# Reshaping a minibinder against a pentapeptide repeat protein

The target, a pentapeptide repeat-containing protein from an unclassified Methanosarcina, or possibly one domain of it: DLEKANLQEANLKETSLRKTDFEKANLQEADLQGADLEEANLQGAKLQGVNLQEANLQRTDLRKANLERANLGKANLEKAKLKGSNLRKANFEETSLEEAKLKEAILQGAKLINAKLIRAKLQKANLKGANLAGANLIKAKLEGANLQRANLNGANFNGADLQRVNFRKANLQGAKFKEANLEGAQHLLVDQLSSVKTLHNAKLDKDLFIKLKEKYPALFEASD

The starting design, a helical minibinder of 63 residues: MSPRLEEILRRKEFTPEEAQELLKYAASVSKEEFEEILRKFGIKDMGEFVQIVIESNRRRARR

Folding the sequences together gives this model.
């Protein structure tokens, strides 16, 4: 048996690792705080419990990587490739994920508090129970994602594509949906939407729109 | 640092077991101390050391 590179628990703080090929490497519990991994290849890497706080991960390839319980707080993952990655319970507090590719990523229980997800691609991502409080999801693509039990308090979904998203028991208090597409959204209740900040120009299923417009017309008014 | 680990660093090609030994030693000292040792053997910093580990695994895979 050939052994993949074993860097488990390695101290790699603030190390320059741009474009390094870590495919399938074992980096479990490694300390990469502040490391520069721009354009590194981390496909299939074992990154469970890794410390990537404040790391530069721009355009890093993390497809199919296991980042369960990783700490990515304040990291820069702009345009990173994360399709099919395991991000269960990972910490993305204040992380930039602008234009990140997260299709089918497993984000159950992840902390995305105040994360920047502008134009992120989250189609079919599993965000069950994730905390997205205050996250910026302007123009993000979330078609078919699972937001069941997610905390969306104050999250900004303006212009987002939320078609067929599962909202069962999600907390939407203060969330913004200006120009968002909510057609086909699943388990989205009138009472759940009563506490959002705005639905101005949002696209809703006809029955839901009629009930909300009748009961909460202010949600559809333009903000001055 | 042991003469064994110095010989491994001098070769700049590590088996997986040798890489684990070096990483265990690196964890027992500060990053700055380990980087001073690396420089004695012509390895610029921790990043270059990591690249040697990765390249060593790949060269072994090709044999």
């Amino acid at each position: 048996d050939l052994e993949k590179a074993n860097l488990q628990e390695a101290n790699l703080k603030e190390t320059s690792l741009r474009k390094t090929d870590f495919e399938k490497a074992n980096l479990q519990e490694a300390d990469l705080q502040g490391a520069d991994l721009e354009e590194a290849n981390l496909q299939g890497a074992k990154l469970q419990g890794v410390n990537l706080q404040e790391a530069n991960l721009q355009r890093t390839d993390l497809r199919k990587a296991n980042l369960e319980r990783a700490n990515l707080g304040k990291a820069n993952l702009e345009k990173a490739k994360l399709k099919g990655s395991n991000l269960r319970k990972a910490n993305f507090e204040e992380t930039s994920l602008e234009e990140a590719k997260l299709k089918e990523a497993i984000l159950q229980g992840a902390k995305l508090i105040n994360a920047k997800l502008i134009r992120a691609k989250l189609q079919k991502a599993n965000l069950k129970g994730a905390n997205l409080a205050g996250a910026n999801l302007i123009k993000a693509k979330l078609e078919g994602a699972n937001l069941q039990r997610a905390n969306l308090n104050g999250a900004n979904f303006n212009g987002a594509d939320l078609q067929r998203v599962n909202f069962r028991k999600a907390n939407l208090q203060g969330a913004k949906f200006k120009e968002a597409n909510l057609e086909g959204a699943q388990h989205l209740l009138v009472d759940q939407l009563s506490s959002v900040k705005t639905l101005h120009n949002a696209k809703l299923d006809k029955d839901l729109f009629i009930k909300l417009k009748e009961k909460y017309p202010a949600l559809f008014e333009a903000s001055d | 640092m042991s003469p064994r680990l110095e010989e491994i660093l001098r070769r700049k090609e590590f088996t997986p077991e040798e890489a684990q030994e070096l990483l265990k030693y690196a964890a027992s000292v500060s990053k700055e101390e380990f980087e001073e040792i690396l420089r004695k053997f012509g390895i610029k910093d921790m990043g270059e050391f990591v690249q040697i580990v990765i390249e060593s695994n790949r060269r072994r895979a090709r044999r």

The site is a run of loops near the target's N-terminus, where nonpolar Ala5, Leu7, Leu12, Leu17 and Phe22 lie among polar residues such as Asn6, Thr20 and Asp21. The binder meets it with helices 2, 3 and 4. Nothing here is measured: all structures and effects on binding are computed predictions.

## Helices 3 and 4

For the V53M+N57L variant, predicted binding affinity declines. In the starting binder, Val53 grazes the target's Leu7, and Asn57 rests against the target's Lys4 and Ala5. The variant cannot be placed reliably on the target. Crowding is plausible, but either mutation could be responsible, and the starting design stays.

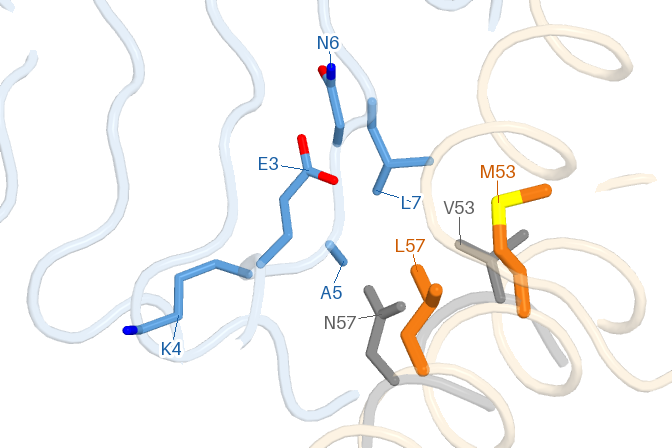
V53M+N57L laid onto the earlier pose near target residues Glu3 to Leu7, with old side chains gray, new ones orange and target residues blue. Each close-up shows one of several predicted models, with close polar atoms joined by dashes; a bond that most other predictions lack is treated as absent in the text.

The modelled interaction made by K31H+Q51R gains strength over the starting design. In helix 3, His31 gives up the hydrogen bond from Lys31 to the backbone of the target's Lys13, keeping only light contact. In helix 4, Gln51 merely brushes the target's Thr20, whereas the longer Arg51 hydrogen-bonds to it. That bond may explain the gain, although the mutations are not separated. Both are carried forward.

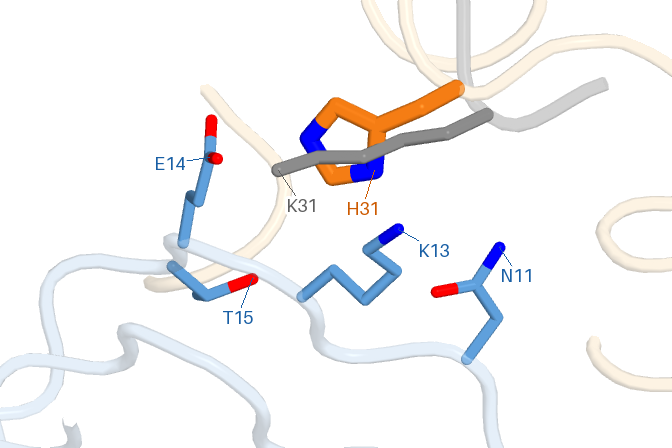
K31H beside the target's Asn11, Lys13, Glu14 and Thr15.

Put simply, R51A+N57Q is expected to make this binder stick less tightly. Alanine cannot reproduce the bond from Arg51 to the target's Thr20. Glutamine lengthens Asn57, which in the best design so far hydrogen-bonds to the backbone of the target's Glu3. No dependable pose emerges to show which matters more, and the pair is dropped.

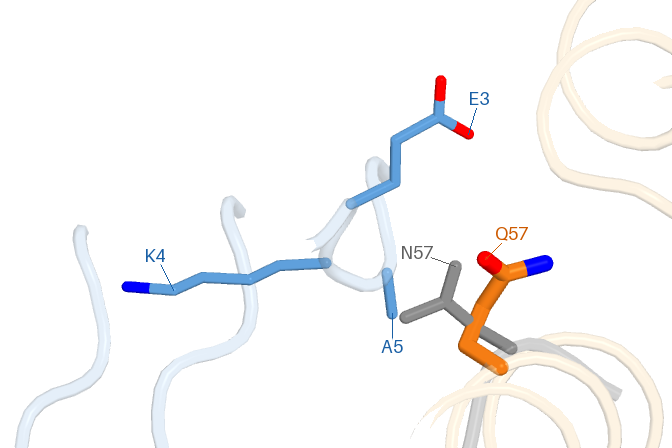
N57Q beside the target's Glu3, Lys4 and Ala5.

## Helix 4 along the Thr15 to Phe22 stretch

The model suggests that I54K+R58V leaves affinity far lower than before. The binder's Ile54 lies against the target's Phe22, while Arg58 makes a salt bridge and a backbone hydrogen bond with the target's Asp21. The variant adds charge at a nonpolar contact and removes it from an ion pair. Its placement is uncertain, and either change could account for the loss.

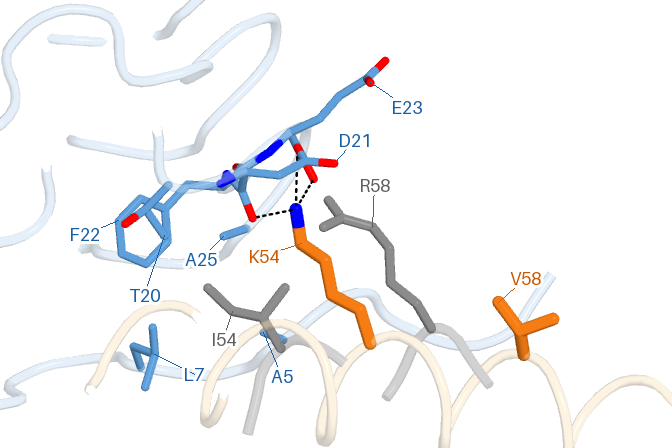
I54K+R58V near the target's Ala5, Leu7, Asp21 and Phe22.

The R51E variant's predicted grip is far looser than before. Arg51 can donate a hydrogen bond to the target's Thr20, while glutamate is shorter and can only accept one. Its negative charge may also be unwelcome near the target's Asp21, though the pose is too doubtful to confirm this.

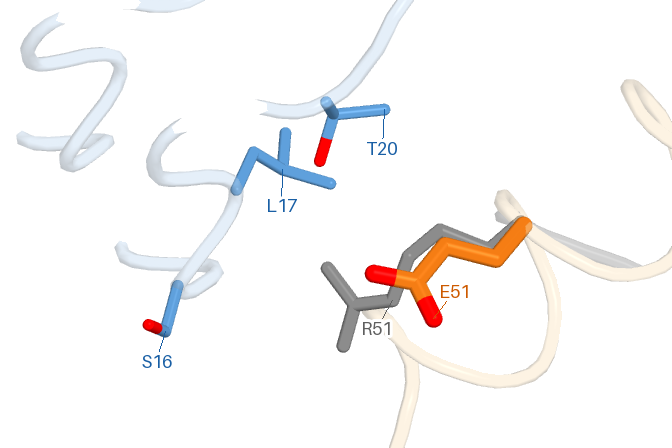
R51E laid onto the earlier pose, with the target's Ser16, Leu17 and Thr20.

For G47V+R58N, computed affinity declines sharply. The binder's Gly47 skims the target's Thr15, Ser16 and Leu17, where a branched valine may not fit. Neutral asparagine cannot replace the salt bridge from Arg58 to the target's Asp21. The complex is poorly defined, and the two effects cannot be told apart.

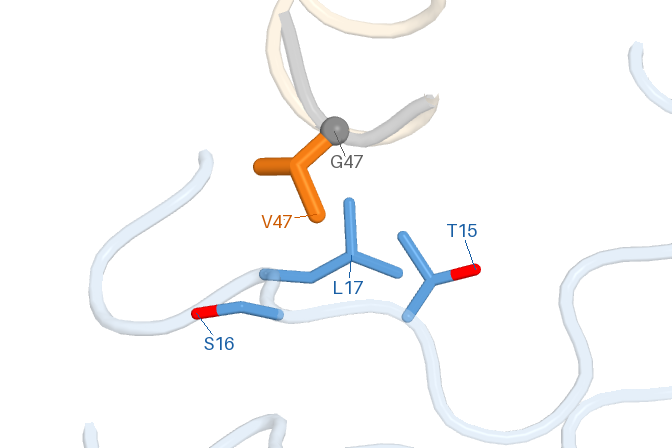
G47V laid onto the earlier pose, with the target's Thr15, Ser16 and Leu17.

The interaction predicted for R51Y loses strength against the best design so far, and no trustworthy binding position appears. Tyrosine can hydrogen-bond, but its rigid ring probably cannot reach the target's Thr20 as the flexible arginine does.

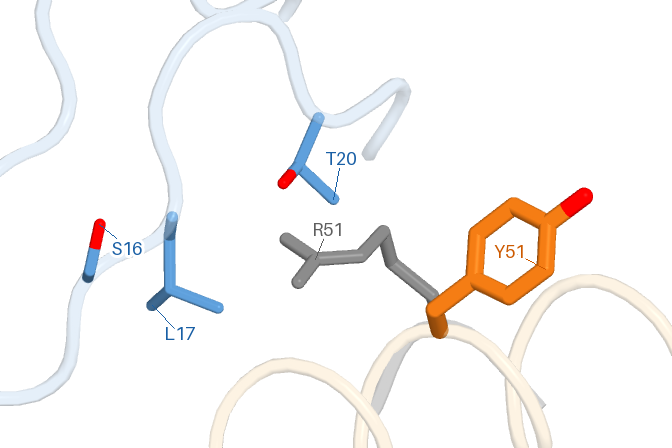
R51Y near the target's Ser16, Leu17 and Thr20.

V50F is expected to make this binder stick much less tightly. The binder's Val50 nestles against the target's Leu17 and Phe22. Phenylalanine is also hydrophobic, yet the variant finds no clear pose, suggesting that the ring is too large for this space. The best design so far still carries only K31H+Q51R.

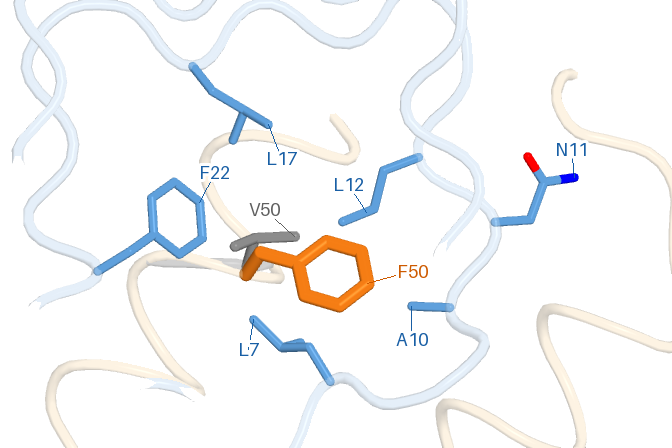
V50F laid onto the earlier pose, among the target's Leu7, Leu12, Leu17 and Phe22.

## The flanks of the helix 4 contact

The model suggests that N57A leaves affinity higher than before. Asn57 bonds to the backbone of the target's Glu3 and touches the target's Lys4 and Ala5, whereas Ala57 keeps just the Ala5 contact. Contacts alone do not explain the gain. Alanine's small size and preference for helices may help, consistent with the losses in the double variants carrying leucine or glutamine here. N57A is kept.

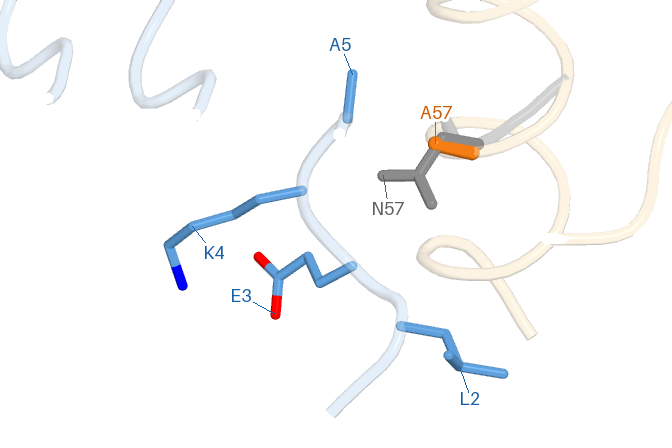
N57A beside target residues Leu2 to Ala5.

The modelled grip of M46L+A57G is looser than before. Leu46 meets the target's Leu12 and Thr15 just as Met46 does, but Gly57 only grazes the target's Lys4 and Ala5. New contacts from the binder's Leu23 and His31 do not compensate. Glycine removes a packing methyl group and tends to destabilize helices, making it a plausible cause, though M46L may contribute. Neither is retained.

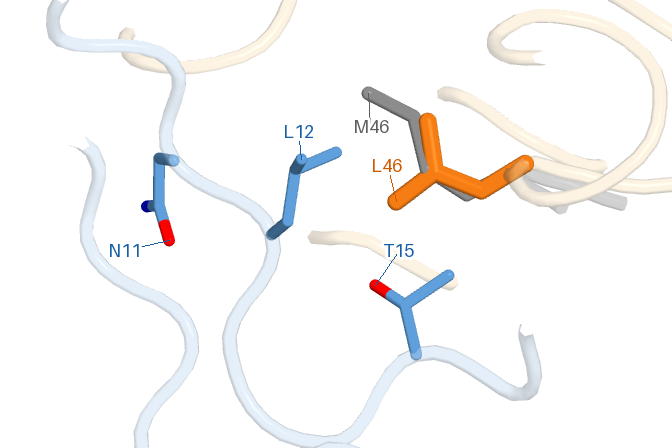
M46L beside the target's Asn11, Leu12 and Thr15.

For R58D, predicted affinity declines steeply, and the binder's position becomes unreliable. In the best design so far, Arg58 pairs with the target's Asp21 and bonds to the backbone of both that residue and the target's Glu23. Aspartate would bring a negative charge toward these acids. This single mutation supports the inference that losing Arg58 also hurts the earlier valine and asparagine variants.

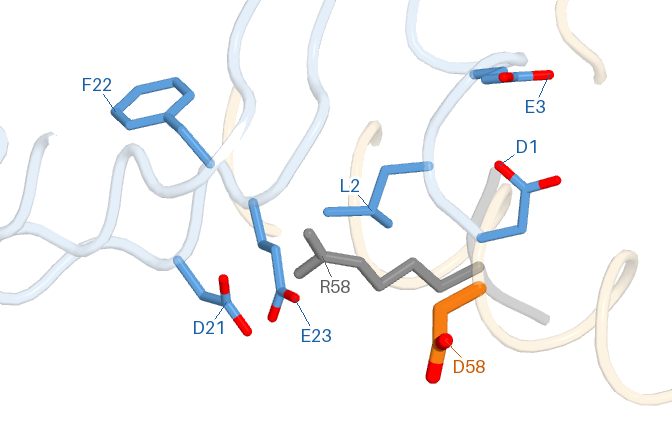
R58D near the target's Glu3, Asp21, Phe22 and Glu23.

The computed interaction made by R51Y, now on the Ala57 background, loses strength against the best design so far. Tyr51 makes no lasting contact, so the bond to the target's Thr20 disappears, as does the bond from Arg58 to the target's Glu23 backbone. Contacts gained by the binder's Gln20, Leu23 and Val53 do not make up the difference. Arg51 stays.

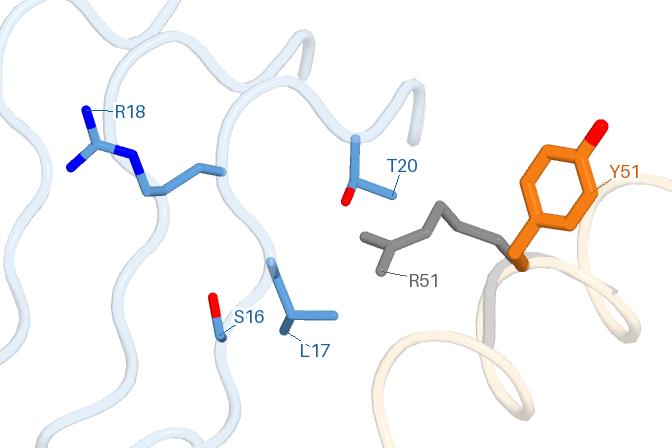
R51Y near the target's Ser16, Leu17, Arg18 and Thr20.

## Helix 2 and the nonpolar patch

Put simply, L23I is predicted to make this binder stick more tightly. In helix 2, Leu23 contacts the target's Leu7, while Ile23 reaches both that residue and the target's Ala10. The binder's Gln20 gains hydrogen bonds to the target's Asn6 and Gln8 backbone, and Val50 now meets the target's Leu7. Met46 loses the target's Leu12, and Arg58 its bond to the target's Glu23. The differently branched side chain seems to seat helix 2 better, and it is carried forward.

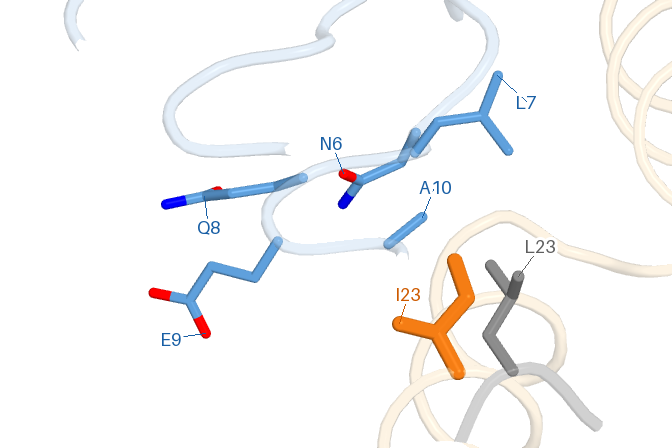
L23I beside target residues Asn6 to Ala10.

The model suggests that Q20D+R62Y leaves affinity far lower than before. The binder's Gln20 bonds to the target's Asn6 side chain and to the backbone at Asn6 and Gln8. Asp20, shorter and lacking an amide donor, scarcely reaches the target. Tyr62 adds only a faint touch on the target's Leu2, where Arg62 has no steady contact. The lost bonds are the likelier cause, though this is not isolated, and both mutations are dropped.

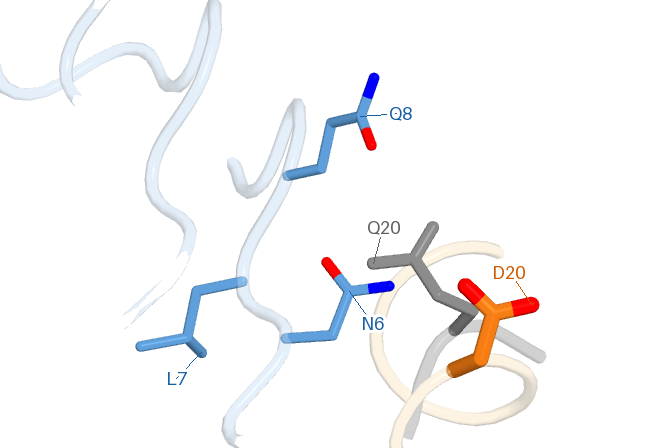
Q20D beside the target's Asn6, Leu7 and Gln8.

The E13D+A27N variant's predicted grip is tighter than before. Binder position 13, in a loop, makes no stable contact with either side chain. Ala27 makes none either, but Asn27 hydrogen-bonds to the backbone of the target's Glu9 and Asn11, a job suited to an amide that both donates and accepts. Met46 regains the target's Leu12, while Arg51 loses a bond to the target's Ser16 backbone. Asn27 probably drives the gain, although E13D is not tested separately. Both are kept.

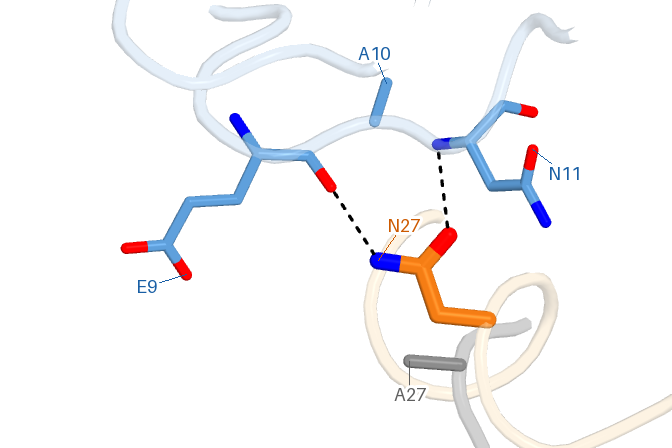
A27N beside the target's Glu9, Ala10 and Asn11.

For I23Y, modelled affinity declines heavily. Tyr23 still contacts the target's Leu7 and Ala10, but the binder's Gln20 loses its bonds to the target backbone at Asn6 and Gln8. The bulky ring may hold helix 2 out of position, so Ile23 stays.

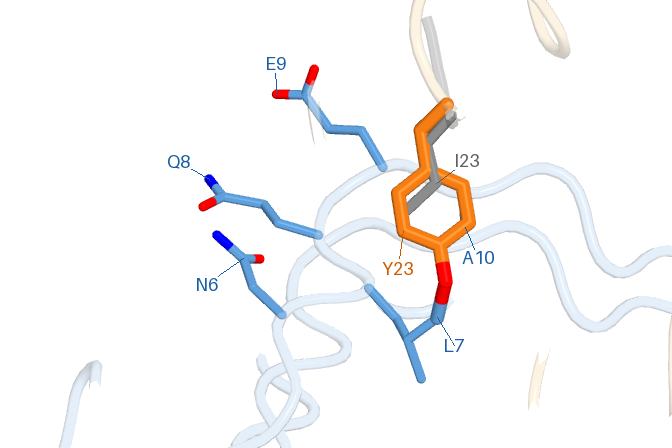
I23Y beside target residues Asn6 to Ala10.

The interaction predicted for I54R loses much strength against the best design so far. In helix 4, Ile54 sits against the target's Ala5 and Phe22. Arg54 keeps Phe22, trades Ala5 for the target's Ala25, and bonds to the target backbone at Asp21 and Glu23. These new bonds apparently cannot repay placing a charge on a nonpolar patch, a reading that also fits the earlier lysine variant. Ile54 stays.

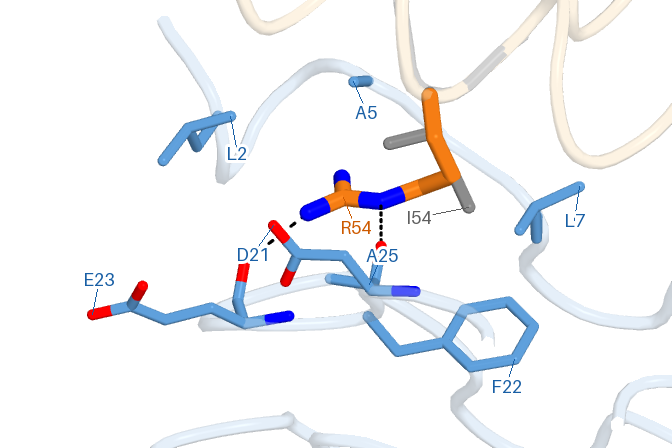
I54R among the target's Ala5, Asp21, Phe22, Glu23 and Ala25.

## The whole interface

The best design overall carries E13D+L23I+A27N+K31H+Q51R+N57A. It is predicted to bind far better than the starting design, with a confidently modelled interface.

Its sequence: MSPRLEEILRRKDFTPEEAQELIKYANSVSHEEFEEILRKFGIKDMGEFVRIVIESARRRARR

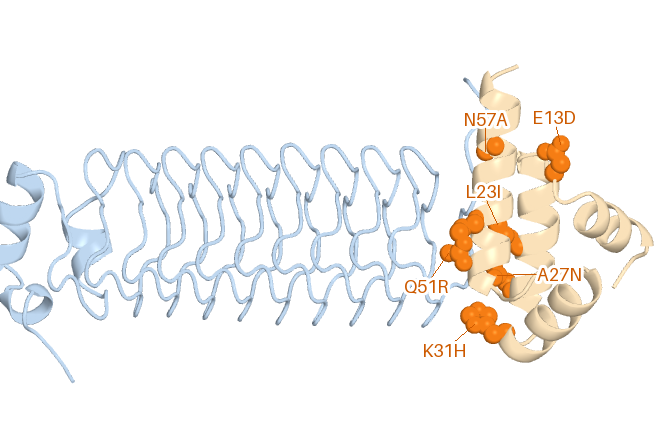
The final complex, with the target pale blue, the binder pale orange and side chains that differ from the start as orange spheres.

The predictions favor modestly sized nonpolar side chains at the center: binder Ile23 on the target's Leu7 and Ala10, Val50 among the target's Leu7, Leu12, Leu17 and Phe22, and Ile54 on the target's Ala5 and Phe22. Binder Met46 extends this surface, and a small alanine suits position 57.

Around that center, they favor polar groups with the right reach. The binder's Gln20, Asn27 and His31 bond to the target's backbone between Asn6 and Asn11, while Arg51 reaches the target's Thr20 and Arg58 pairs with the target's Asp21. They disfavor aromatic rings at binder positions 23, 50 and 51, positive charge at 54, and acids at 51 and 58. On evidence from paired mutations only, an acid at 20 and glycine at 57 also look best avoided.